Biochemist: The target is the ribosomal processing cysteine protease Prp, from Bacteria, and the binder is a 75-residue minibinder.
Target sequence: MTTVIFRKTGQGEYRELECRGHAGYAERGEDIVCAALSILVINTLNSLEELCGLPVRPEEDEKRGRIACGFPDGLDERAVVLLDSLALGCVSIEKQYGRKYCKVKFEEV
Starting binder sequence: GNEYQEIVNELLRRARSDNSEEALIVANPAALIAFAEEYAEESDDPEVGRQVVRIVAKVALNQLEEFLLRRRRRQ

Structure prediction before any mutation:
């Protein structure tokens, strides 16, 4: 199972993105969904830097299958579009494949 | 292949220079599909690679549809 967590202020401003999976071997269906979610997350981080000029400094822990990135100074309008797009994509995968494979969380900070 | 990647690179270039939400709305889903295709090319299991591309492409299409609906409501 892969978990994607969006952390927002009480005013709805994105502050952190975290993606957690398990490390090691998984069932074929879990590998496929995990790969799709990782591609969505990594592409979003790349686009924040390449298209929005936001210097992202993701924390990666390969042993735990974890990627996390903070946005302490907030996001501009274009960057918010990218985070909203990622959330939409992750929720769509969660709805299609079920919470056995993907869980999306929204947490207040 | 290479022809799709060239289109993606041009869309990314325009999104950087245009600095508009519309350019970003097109460029990001295109880059997403290209990244999934790279993953599939490197996969040891071609069927896994194809399924990953299918999932990602569906997400990219849904993202474009949502942005078009948002744009219509804003006008």
């Amino acid at each position: 199972m892969t978990t994607v967590i969006f952390r927002k202020t009480g005013q709805g401003e994105y502050r952190e993105l975290e993606c957690r999976g398990h490390a090691g071997y998984a069932e074929r269906g879990e590998d496929i969904v995990c790969a799709a979610l990782s591609i969505l997350v990594i592409n979003t981080l790349n686009s924040l830097e390449e298209l929005c000029g936001l210097p992202v400094r993701p924390e990666e822990d390969e042993k735990r299958g974890r990627i996390a990135c903070g946005f302490p100074d907030g996001l501009d309008e274009r960057a918010v579009v990218l985070l909203d797009s990622l959330a939409l994509g992750c929720v769509s995968i969660e709805k299609q494949y079920g919470r056995k494979y993907c869980k999306v969380k929204f947490e207040e900070v | 292949g290479n022809e799709y990647q060239e289109i993606v690179n041009e869309l990314l270039r325009r999104a950087r220079s245009d600095n508009s939400e519309e350019a970003l709305i097109v460029a990001n889903p295109a880059a997403l599909i290209a990244f999934a295709e790279e993953y599939a090319e490197e996969s040891d299991d071609p069927e896994v690679g194809r399924q990953v591309v299918r999932i990602v492409a569906k997400v990219a299409l849904n993202q474009l549809e949502e942005f078009l609906l948002r744009r219509r409501r804003r006008q």
Every structure and every outcome we discuss is a model's prediction; none has been measured. The first variant is N62P, in helix 3 of the binder. In which direction is it predicted to shift affinity for the target?

Structural biologist: Downward; affinity is predicted to drop. N62 has no steady contact with the target, and neither does P62. The losses are elsewhere: the binder's L24 no longer touches target V81, and V59 no longer touches target L40. Proline fits poorly inside a helix, so a disturbed helix 3 is a plausible cause. The starting design remains the current lead.

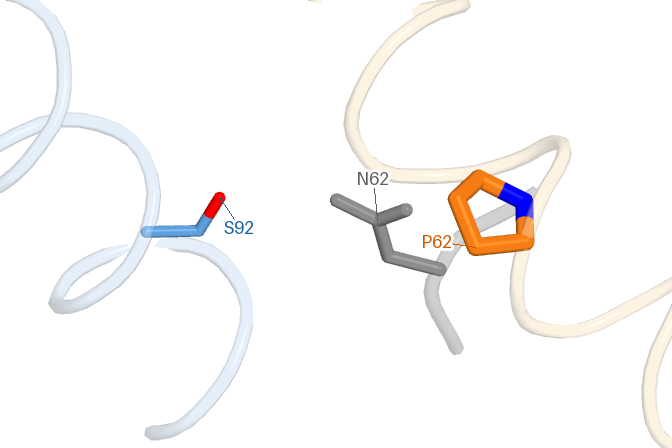
Close-up of N62P with the target's S92; the old side chain is gray, the new one orange and the target blue. Each close-up shows one of several predicted models, with close polar atoms joined by dashes; the text follows the consensus of the predictions, so the two can differ.

Biochemist: Next is L12A+N28Y, one change in helix 1 and one in helix 2. How would you characterise its impact on the bound state?

Structural biologist: The bound state is predicted to be about as stable as before. L12 rests against target L51, and alanine keeps only a trace of that contact. N28 hydrogen-bonds to target N43 and S47 and touches L82. Y28 bonds to T44 instead and lies against T44, S47, L82 and S85. The binder's R16 also loses its salt bridge with target E50. The larger tyrosine may offset what is lost, but the pair can't be separated. The current lead doesn't change.

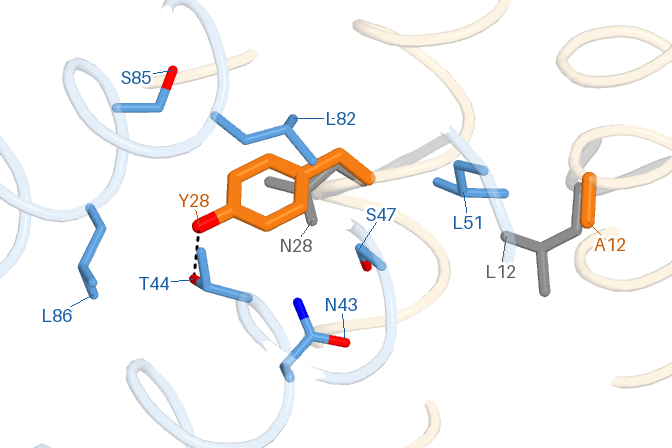
Close-up of L12A+N28Y with target residues N43, T44, S47, L51, L82, S85 and L86.

Biochemist: Consider D45P+Q51I+I55F. D45 is in the loop before helix 3, and the other two are in helix 3. Would this make the binder worse at binding the target, or better?

Structural biologist: Worse, and by a wide margin, in the model's estimate. In the current lead, D45 forms a salt bridge with target R28, Q51 lies on I32, and I55 sits among A36, I93 and Y97. The model finds no reliable pose for the variant, so its new contacts can't be read. Proline has no charge to offer R28, which may contribute, but no single change can be blamed. The starting design still leads.

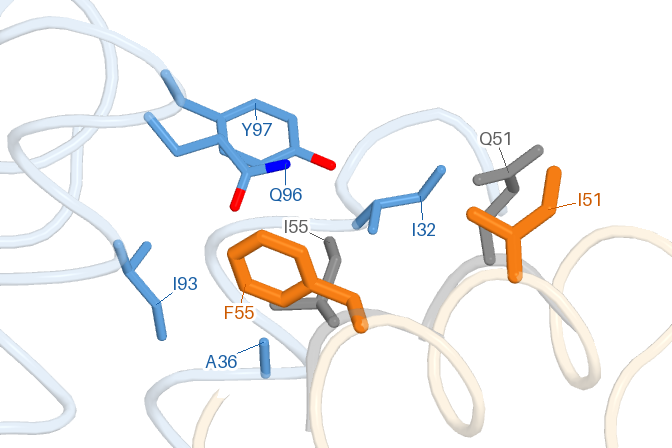
Close-up of Q51I+I55F with target residues I32, A36, I93, Q96 and Y97.

Biochemist: L24T+Q51F+F67Y changes one residue in helix 2 and two in helix 3. Would it bind the target weaker than the current lead, or stronger?

Structural biologist: Weaker, most likely, and the predicted drop is large. L24 reaches target L51, R78, V81 and L82, while Q51 touches I32 and F67 has no steady contact. Again the variant has no dependable pose. Threonine is smaller and more polar than leucine, so it probably covers that greasy patch less well, though the other two changes could matter as much. Nothing is carried forward.

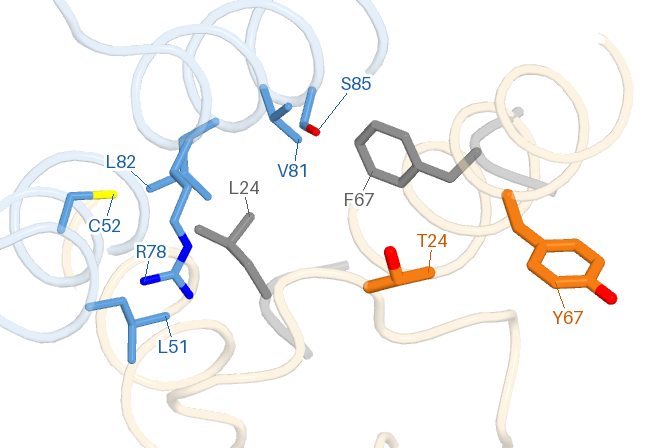
Close-up of L24T+F67Y, with the variant laid onto the earlier design's pose, near target residues L51, C52, R78, V81, L82 and S85.

Biochemist: L24I+N28L+I55L puts two changes in helix 2 and one in helix 3. Which way is affinity predicted to move?

Structural biologist: Steeply downward, by prediction. L24 and I55 both swap one hydrophobic shape for another of the same size. N28L is the change in character, because leucine's side chain can't make the hydrogen bonds that asparagine makes to target N43 and S47. That may be part of the trouble, but the model can't place this variant reliably, and the three changes come as a set. The current lead stands.

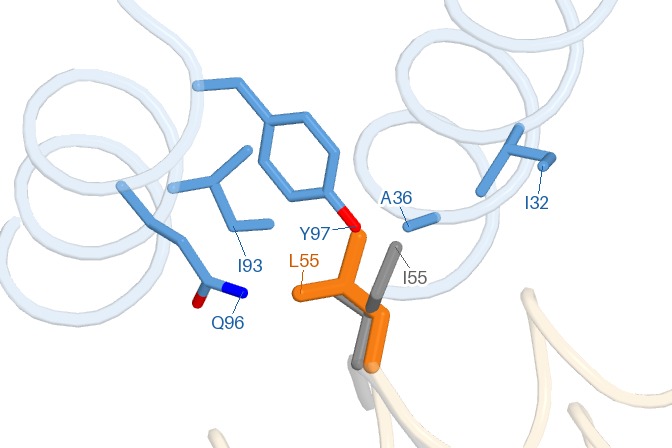
Close-up of I55L with target residues I32, A36, I93, Q96 and Y97.

Biochemist: I55N is a single change in helix 3. What is its impact on the bound state?

Structural biologist: The bound state is predicted to be strongly destabilised. I55 nestles against target A36, I93 and Y97. N55 touches only Q96, with a hydrogen bond, and the whole binder shifts. N28 picks up T44 and L40, but L12 lets go of L51, A15 loses its backbone hydrogen bond to R78, and R16 loses E50. The likely reason is a polar side chain replacing a hydrophobic one in a mostly greasy pocket. The starting design remains in front.

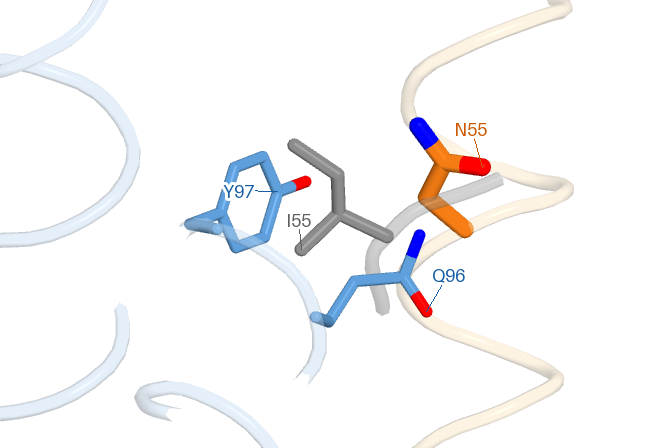
Close-up of I55N, with the old binder laid onto the new pose, near target residues Q96 and Y97.

Biochemist: E21R+A36T changes two binder residues in helix 2. Better or worse at binding the target?

Structural biologist: Much worse, the model suggests. Yet the local contacts hold: residue 21 still lies on target V81, and residue 36 still lies on target I39. The visible losses are in helix 3, where V59 leaves L40 and G89, and Q63 leaves S85. Those contacts don't explain why this pair should cause so large a drop, or which change matters more. The current lead is unchanged.

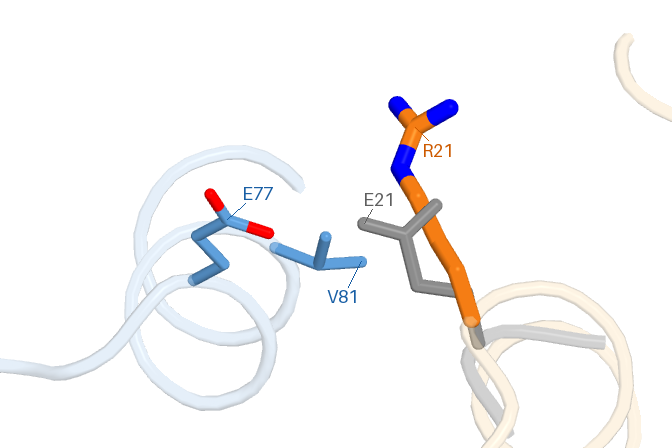
Close-up of E21R with target residues E77 and V81.

Biochemist: I55V+V59F+F67M is all in helix 3. Weaker than the current lead, or stronger?

Structural biologist: Weaker, most likely, though the predicted loss is smaller than for several variants so far. V55 keeps target A36 and Y97 but loses I93, which fits a side chain one carbon shorter. F59 gives up L40 and G89, keeps I93 and adds S92. M67 gains V81 and S85 where F67 had no steady contact. Those gains evidently don't compensate in the model, and the set can't be untangled. The starting design still leads.

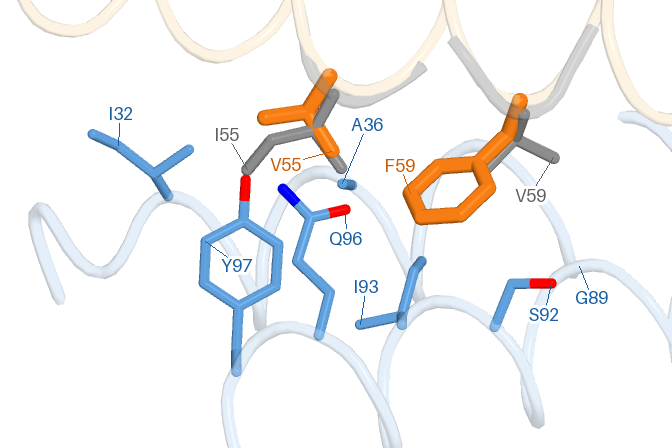
Close-up of I55V+V59F with target residues I32, A36, G89, S92, I93, Q96 and Y97.

Biochemist: E47D+V59I, both in helix 3. In which direction does it shift affinity?

Structural biologist: Downward, and the predicted drop is large. E47 forms a salt bridge with target R28; D47 carries the same charge on a shorter side chain and loses the contact, perhaps for lack of reach. I59 holds on to I93 but not L40 or G89. The R78 hydrogen bonds from A15 and N19 also disappear, while Q63 gains one to S85. The two changes share the blame. No change is kept.

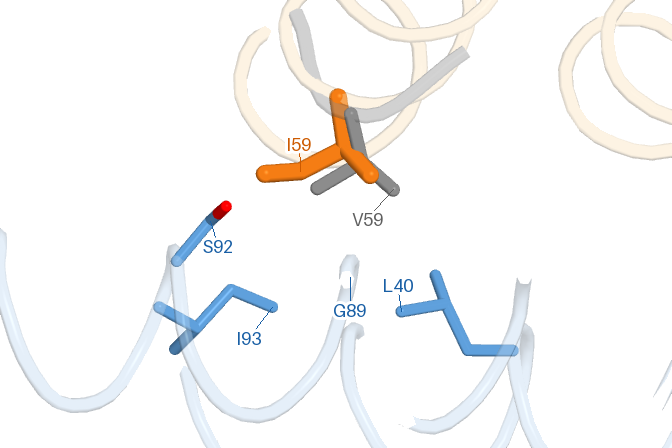
Close-up of V59I with target residues L40, G89, S92 and I93.

Biochemist: S20Y+V56A+E66R spans the loop before helix 2 and two sites in helix 3. What happens to the bound state?

Structural biologist: It is predicted to be badly destabilised. V56 fills a space beside target A36, I39 and L40, and A56 has no steady contact there, probably because alanine is too small. Y20 doesn't make a lasting contact either. R66 does rest on L88, which E66 only grazes. The helix 1 contacts with L51, R78 and E50 are lost as well. V56A is a reasonable suspect, but not an isolated one. The current lead stays put.

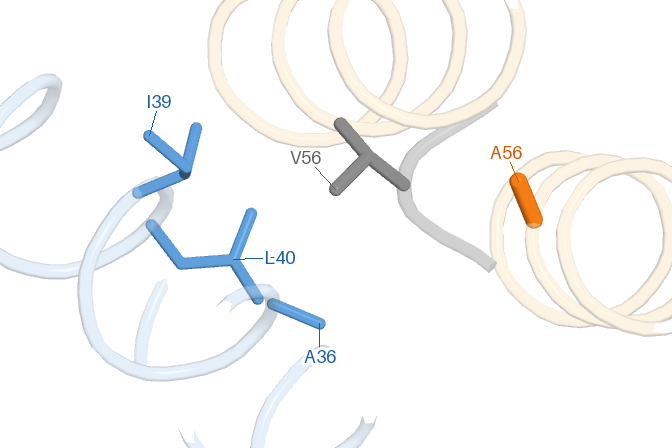
Close-up of V56A with target residues A36, I39 and L40.

Biochemist: V48L+V52W enlarges two side chains in helix 3. Does it make the binder better or worse?

Structural biologist: Far worse, according to the prediction. V48 touches target R28 and I32, and V52 touches I32 and A35. The variant has no trustworthy pose, so we can't see where the new side chains go. Tryptophan is much bulkier than valine and may simply not fit, but V48L could also contribute. The starting design keeps its place.

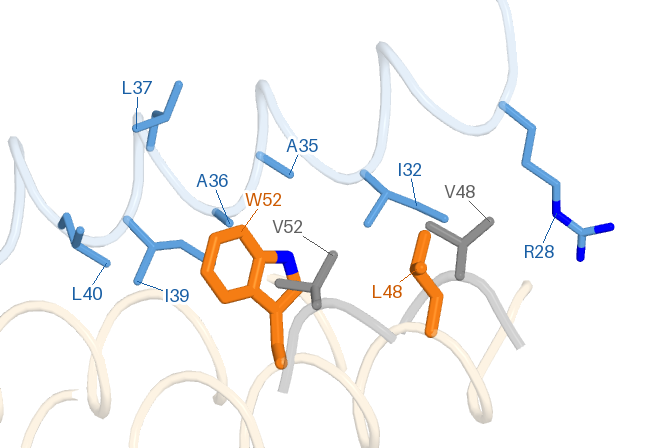
Close-up of V48L+V52W, with the variant laid onto the earlier design's pose, near target residues R28, I32, A35, A36, L37, I39 and L40.

Biochemist: E47R+V52L, again in helix 3. Weaker or stronger than the current lead?

Structural biologist: Much weaker, most likely. L52 actually touches more of the target than V52, adding A36 and I39 to I32 and A35, and the binder's R70 gains a salt bridge with D84. R47, however, loses target R28, as expected when two positive charges face each other. L12, A15 and L24 lose contacts too. The charge reversal may outweigh the gains, though the pairing leaves that open. Neither change carries forward.

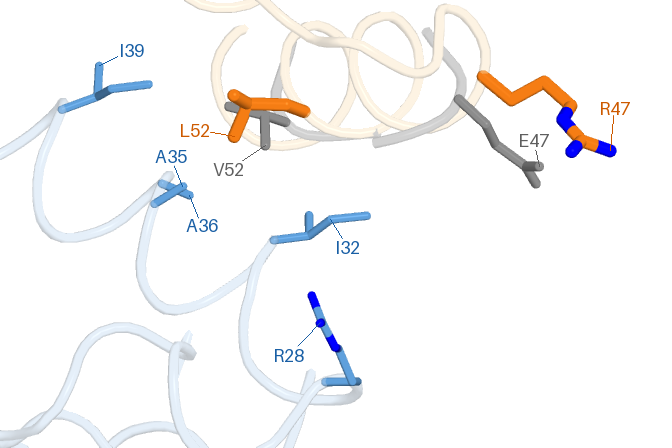
Close-up of E47R+V52L with target residues R28, I32, A35, A36 and I39.

Biochemist: I25S is a single change in helix 2. Which way does affinity go?

Structural biologist: Sharply downward, by prediction. I25 only grazes target V81, so lost contact there hardly accounts for the result, and the variant has no settled pose to inspect. Serine is smaller and polar, so the isoleucine may matter more to the binder's own packing than to the interface. That is an inference, not something the contacts show. The current lead is the same.

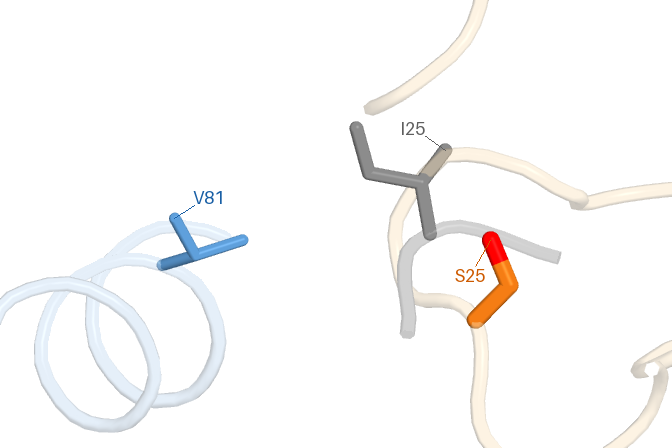
Close-up of I25S, with the variant laid onto the earlier design's pose, near target residue V81.

Biochemist: L32A trims a side chain in helix 2. How does the bound state respond?

Structural biologist: It is predicted to be roughly unaltered. L32 touches target I39, L40 and N43. A32 loses the first two, as its small size would suggest, but stays on N43 and gains a backbone hydrogen bond to it. N28 gains a backbone bond to N43 as well, while L12, A15 and N19 lose their contacts with L51 and R78. Gains and losses seem to balance. The starting design remains the current lead.

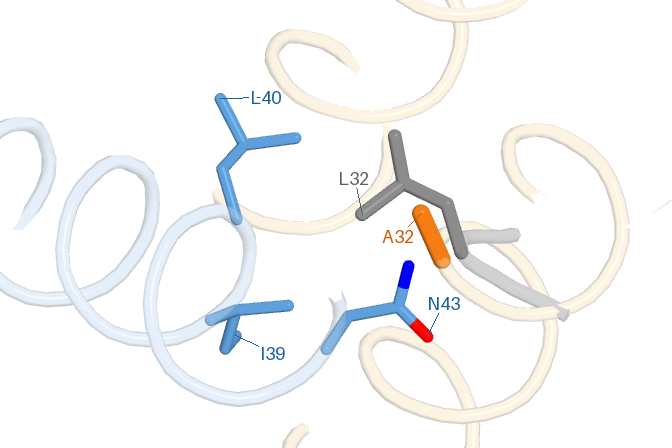
Close-up of L32A with target residues I39, L40 and N43.

Biochemist: A31D is also in helix 2. Would it make the binder better or worse?

Structural biologist: Worse by a large margin, the model predicts. A31 makes only slight contact with target N43, and no reliable pose emerges for D31. Aspartate brings both bulk and a negative charge to a spot held by a small neutral residue, which may be what the complex can't accommodate. The lead doesn't move.

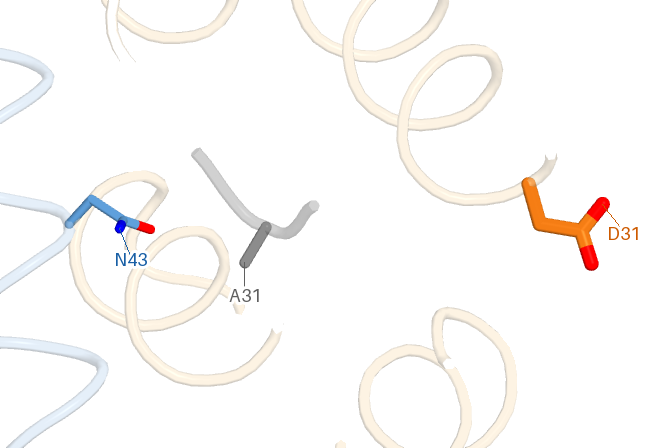
Close-up of A31D, with the variant laid onto the earlier design's pose, near target residue N43.

Biochemist: V56L+K58L+N62H makes three changes in helix 3. Weaker or stronger?

Structural biologist: Far weaker, most likely. V56 sits against target A36, I39 and L40, K58 hydrogen-bonds to Q96, and N62 has no steady contact. Leucine's side chain can't replace the K58 hydrogen bond, which may cost something. With no dependable pose and three changes at once, the cause stays unresolved. The starting design is still the one to beat.

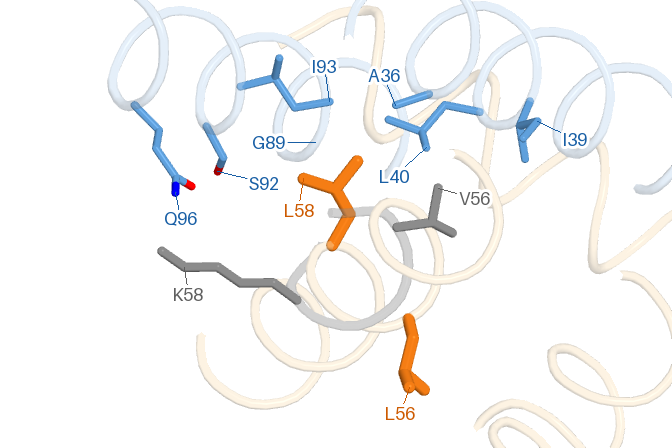
Close-up of V56L+K58L, with the variant laid onto the earlier design's pose, near target residues A36, I39, L40, G89, S92, I93 and Q96.

Biochemist: N62M returns to position 62 in helix 3. In which direction does it shift affinity?

Structural biologist: Upward; affinity is predicted to rise. N62 touches nothing steadily, whereas M62 reaches target L88 and S92. A longer, hydrophobic side chain beside a leucine is a likely reason. The costs are A15's backbone hydrogen bond to R78 and F35's contact with N43. This is a single change, so the gain belongs to it. N62M is kept, and the design carrying it becomes the current lead.

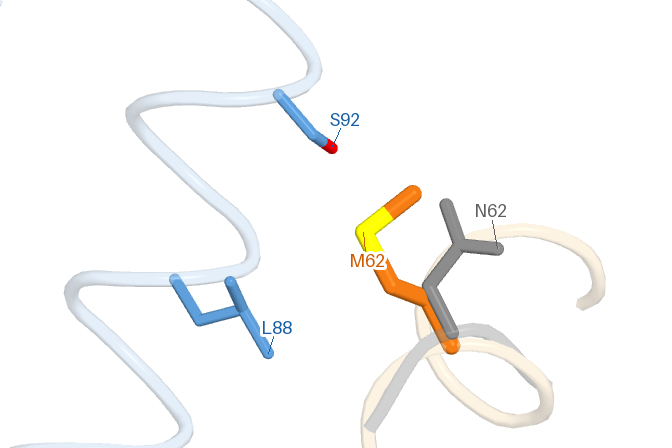
Close-up of N62M with target residues L88 and S92.

Biochemist: On top of N62M comes F35M+V48M+F67A, one change in helix 2 and two in helix 3. What is its impact on the bound state?

Structural biologist: The bound state is predicted to be stabilised further. M35 keeps target I39 and I42 and adds N43. M48 stays on I32 but exchanges R28 for D31. Residue 67 has no steady contact before or after. N28 gains a backbone hydrogen bond to N43, while the binder's A36 loses I39 and M62 loses L88. Methionine's flexible side chain may suit these surfaces, but the three changes share the credit. All three are kept in the new current lead.

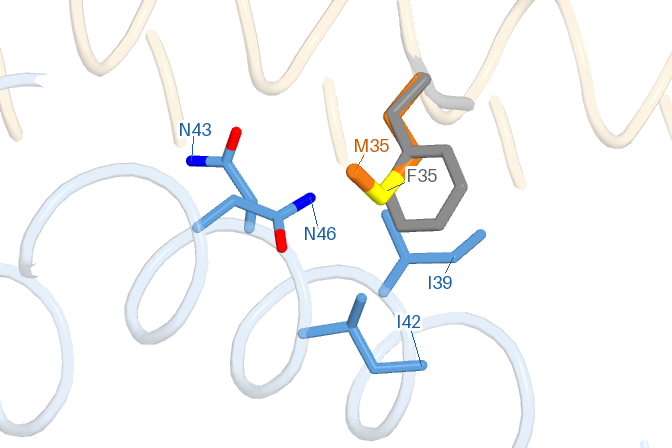
Close-up of F35M with target residues I39, I42, N43 and N46.

Biochemist: L24F+Q51E is added to that lead, in helices 2 and 3. Better or worse at binding the target?

Structural biologist: Better, the model predicts. L24 touches target L51, R78 and L82 in this lead; F24 keeps all three and adds V81, consistent with a larger aromatic surface. E51 stays on I32, just as Q51 does. A15 and S20 form backbone hydrogen bonds to R78, and A27 now meets L51, while E21 gives up V81. The contacts point towards L24F, but the pair isn't separated. Both changes are kept.

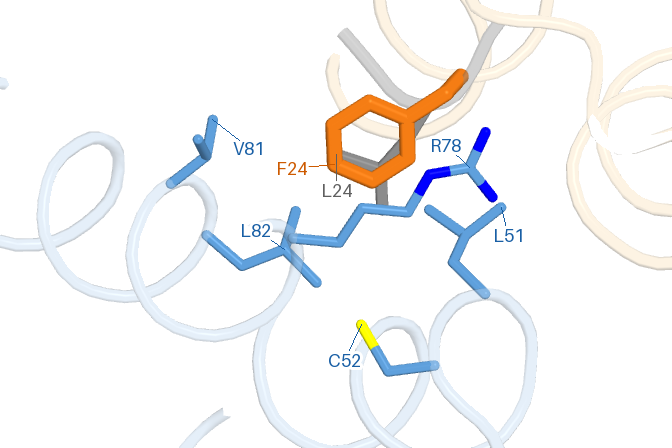
Close-up of L24F with target residues L51, C52, R78, V81 and L82.

Biochemist: Which design is best overall, and what does it carry?

Structural biologist: It is this latest one, with L24F, F35M, V48M, Q51E, N62M and F67A together. It is predicted to bind far better than the starting design.
Final binder sequence: GNEYQEIVNELLRRARSDNSEEAFIVANPAALIAMAEEYAEESDDPEMGREVVRIVAKVALMQLEEALLRRRRRQ

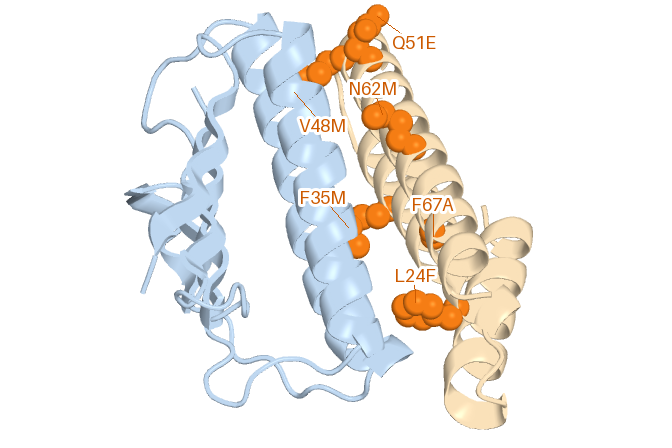
The whole final complex, with the target pale blue, the binder pale orange and the side chains that differ from the start as orange spheres.

Biochemist: So what does this target want from a binder?

Structural biologist: The predictions favor a hydrophobic centre with polar contacts around it. In helix 3, V52, I55, V56 and V59 cover target I32, A35, A36, I39, L40, G89, I93 and Y97. Every change tried at those four positions is predicted to weaken binding, but only I55N was tested alone, so the case is firmest for a hydrophobic residue at 55.

Position 62 favors methionine, which reaches L88 and S92; proline there is best avoided. In helix 2, position 24 seems to want a broad hydrophobic side chain facing L51, V81 and L82, with phenylalanine the best supported, though only alongside Q51E. Methionine looks suitable at 35 and 48, again as part of a group. Position 32 tolerates alanine.

Around that centre, keep the polar partners: N28 for N43 and S47, D45 for R28, K58 for Q96, Q63 for S85, and R70 and R74 for the acidic D84 and E77. E47 is less certain: both changes there came in weaker pairs, yet it makes no listed contact in the final design.

Finally, avoid a charge at 31 and a polar residue at 25. Both positions barely meet the target, yet each single change is predicted to be very costly. A small contact doesn't make a position free to change.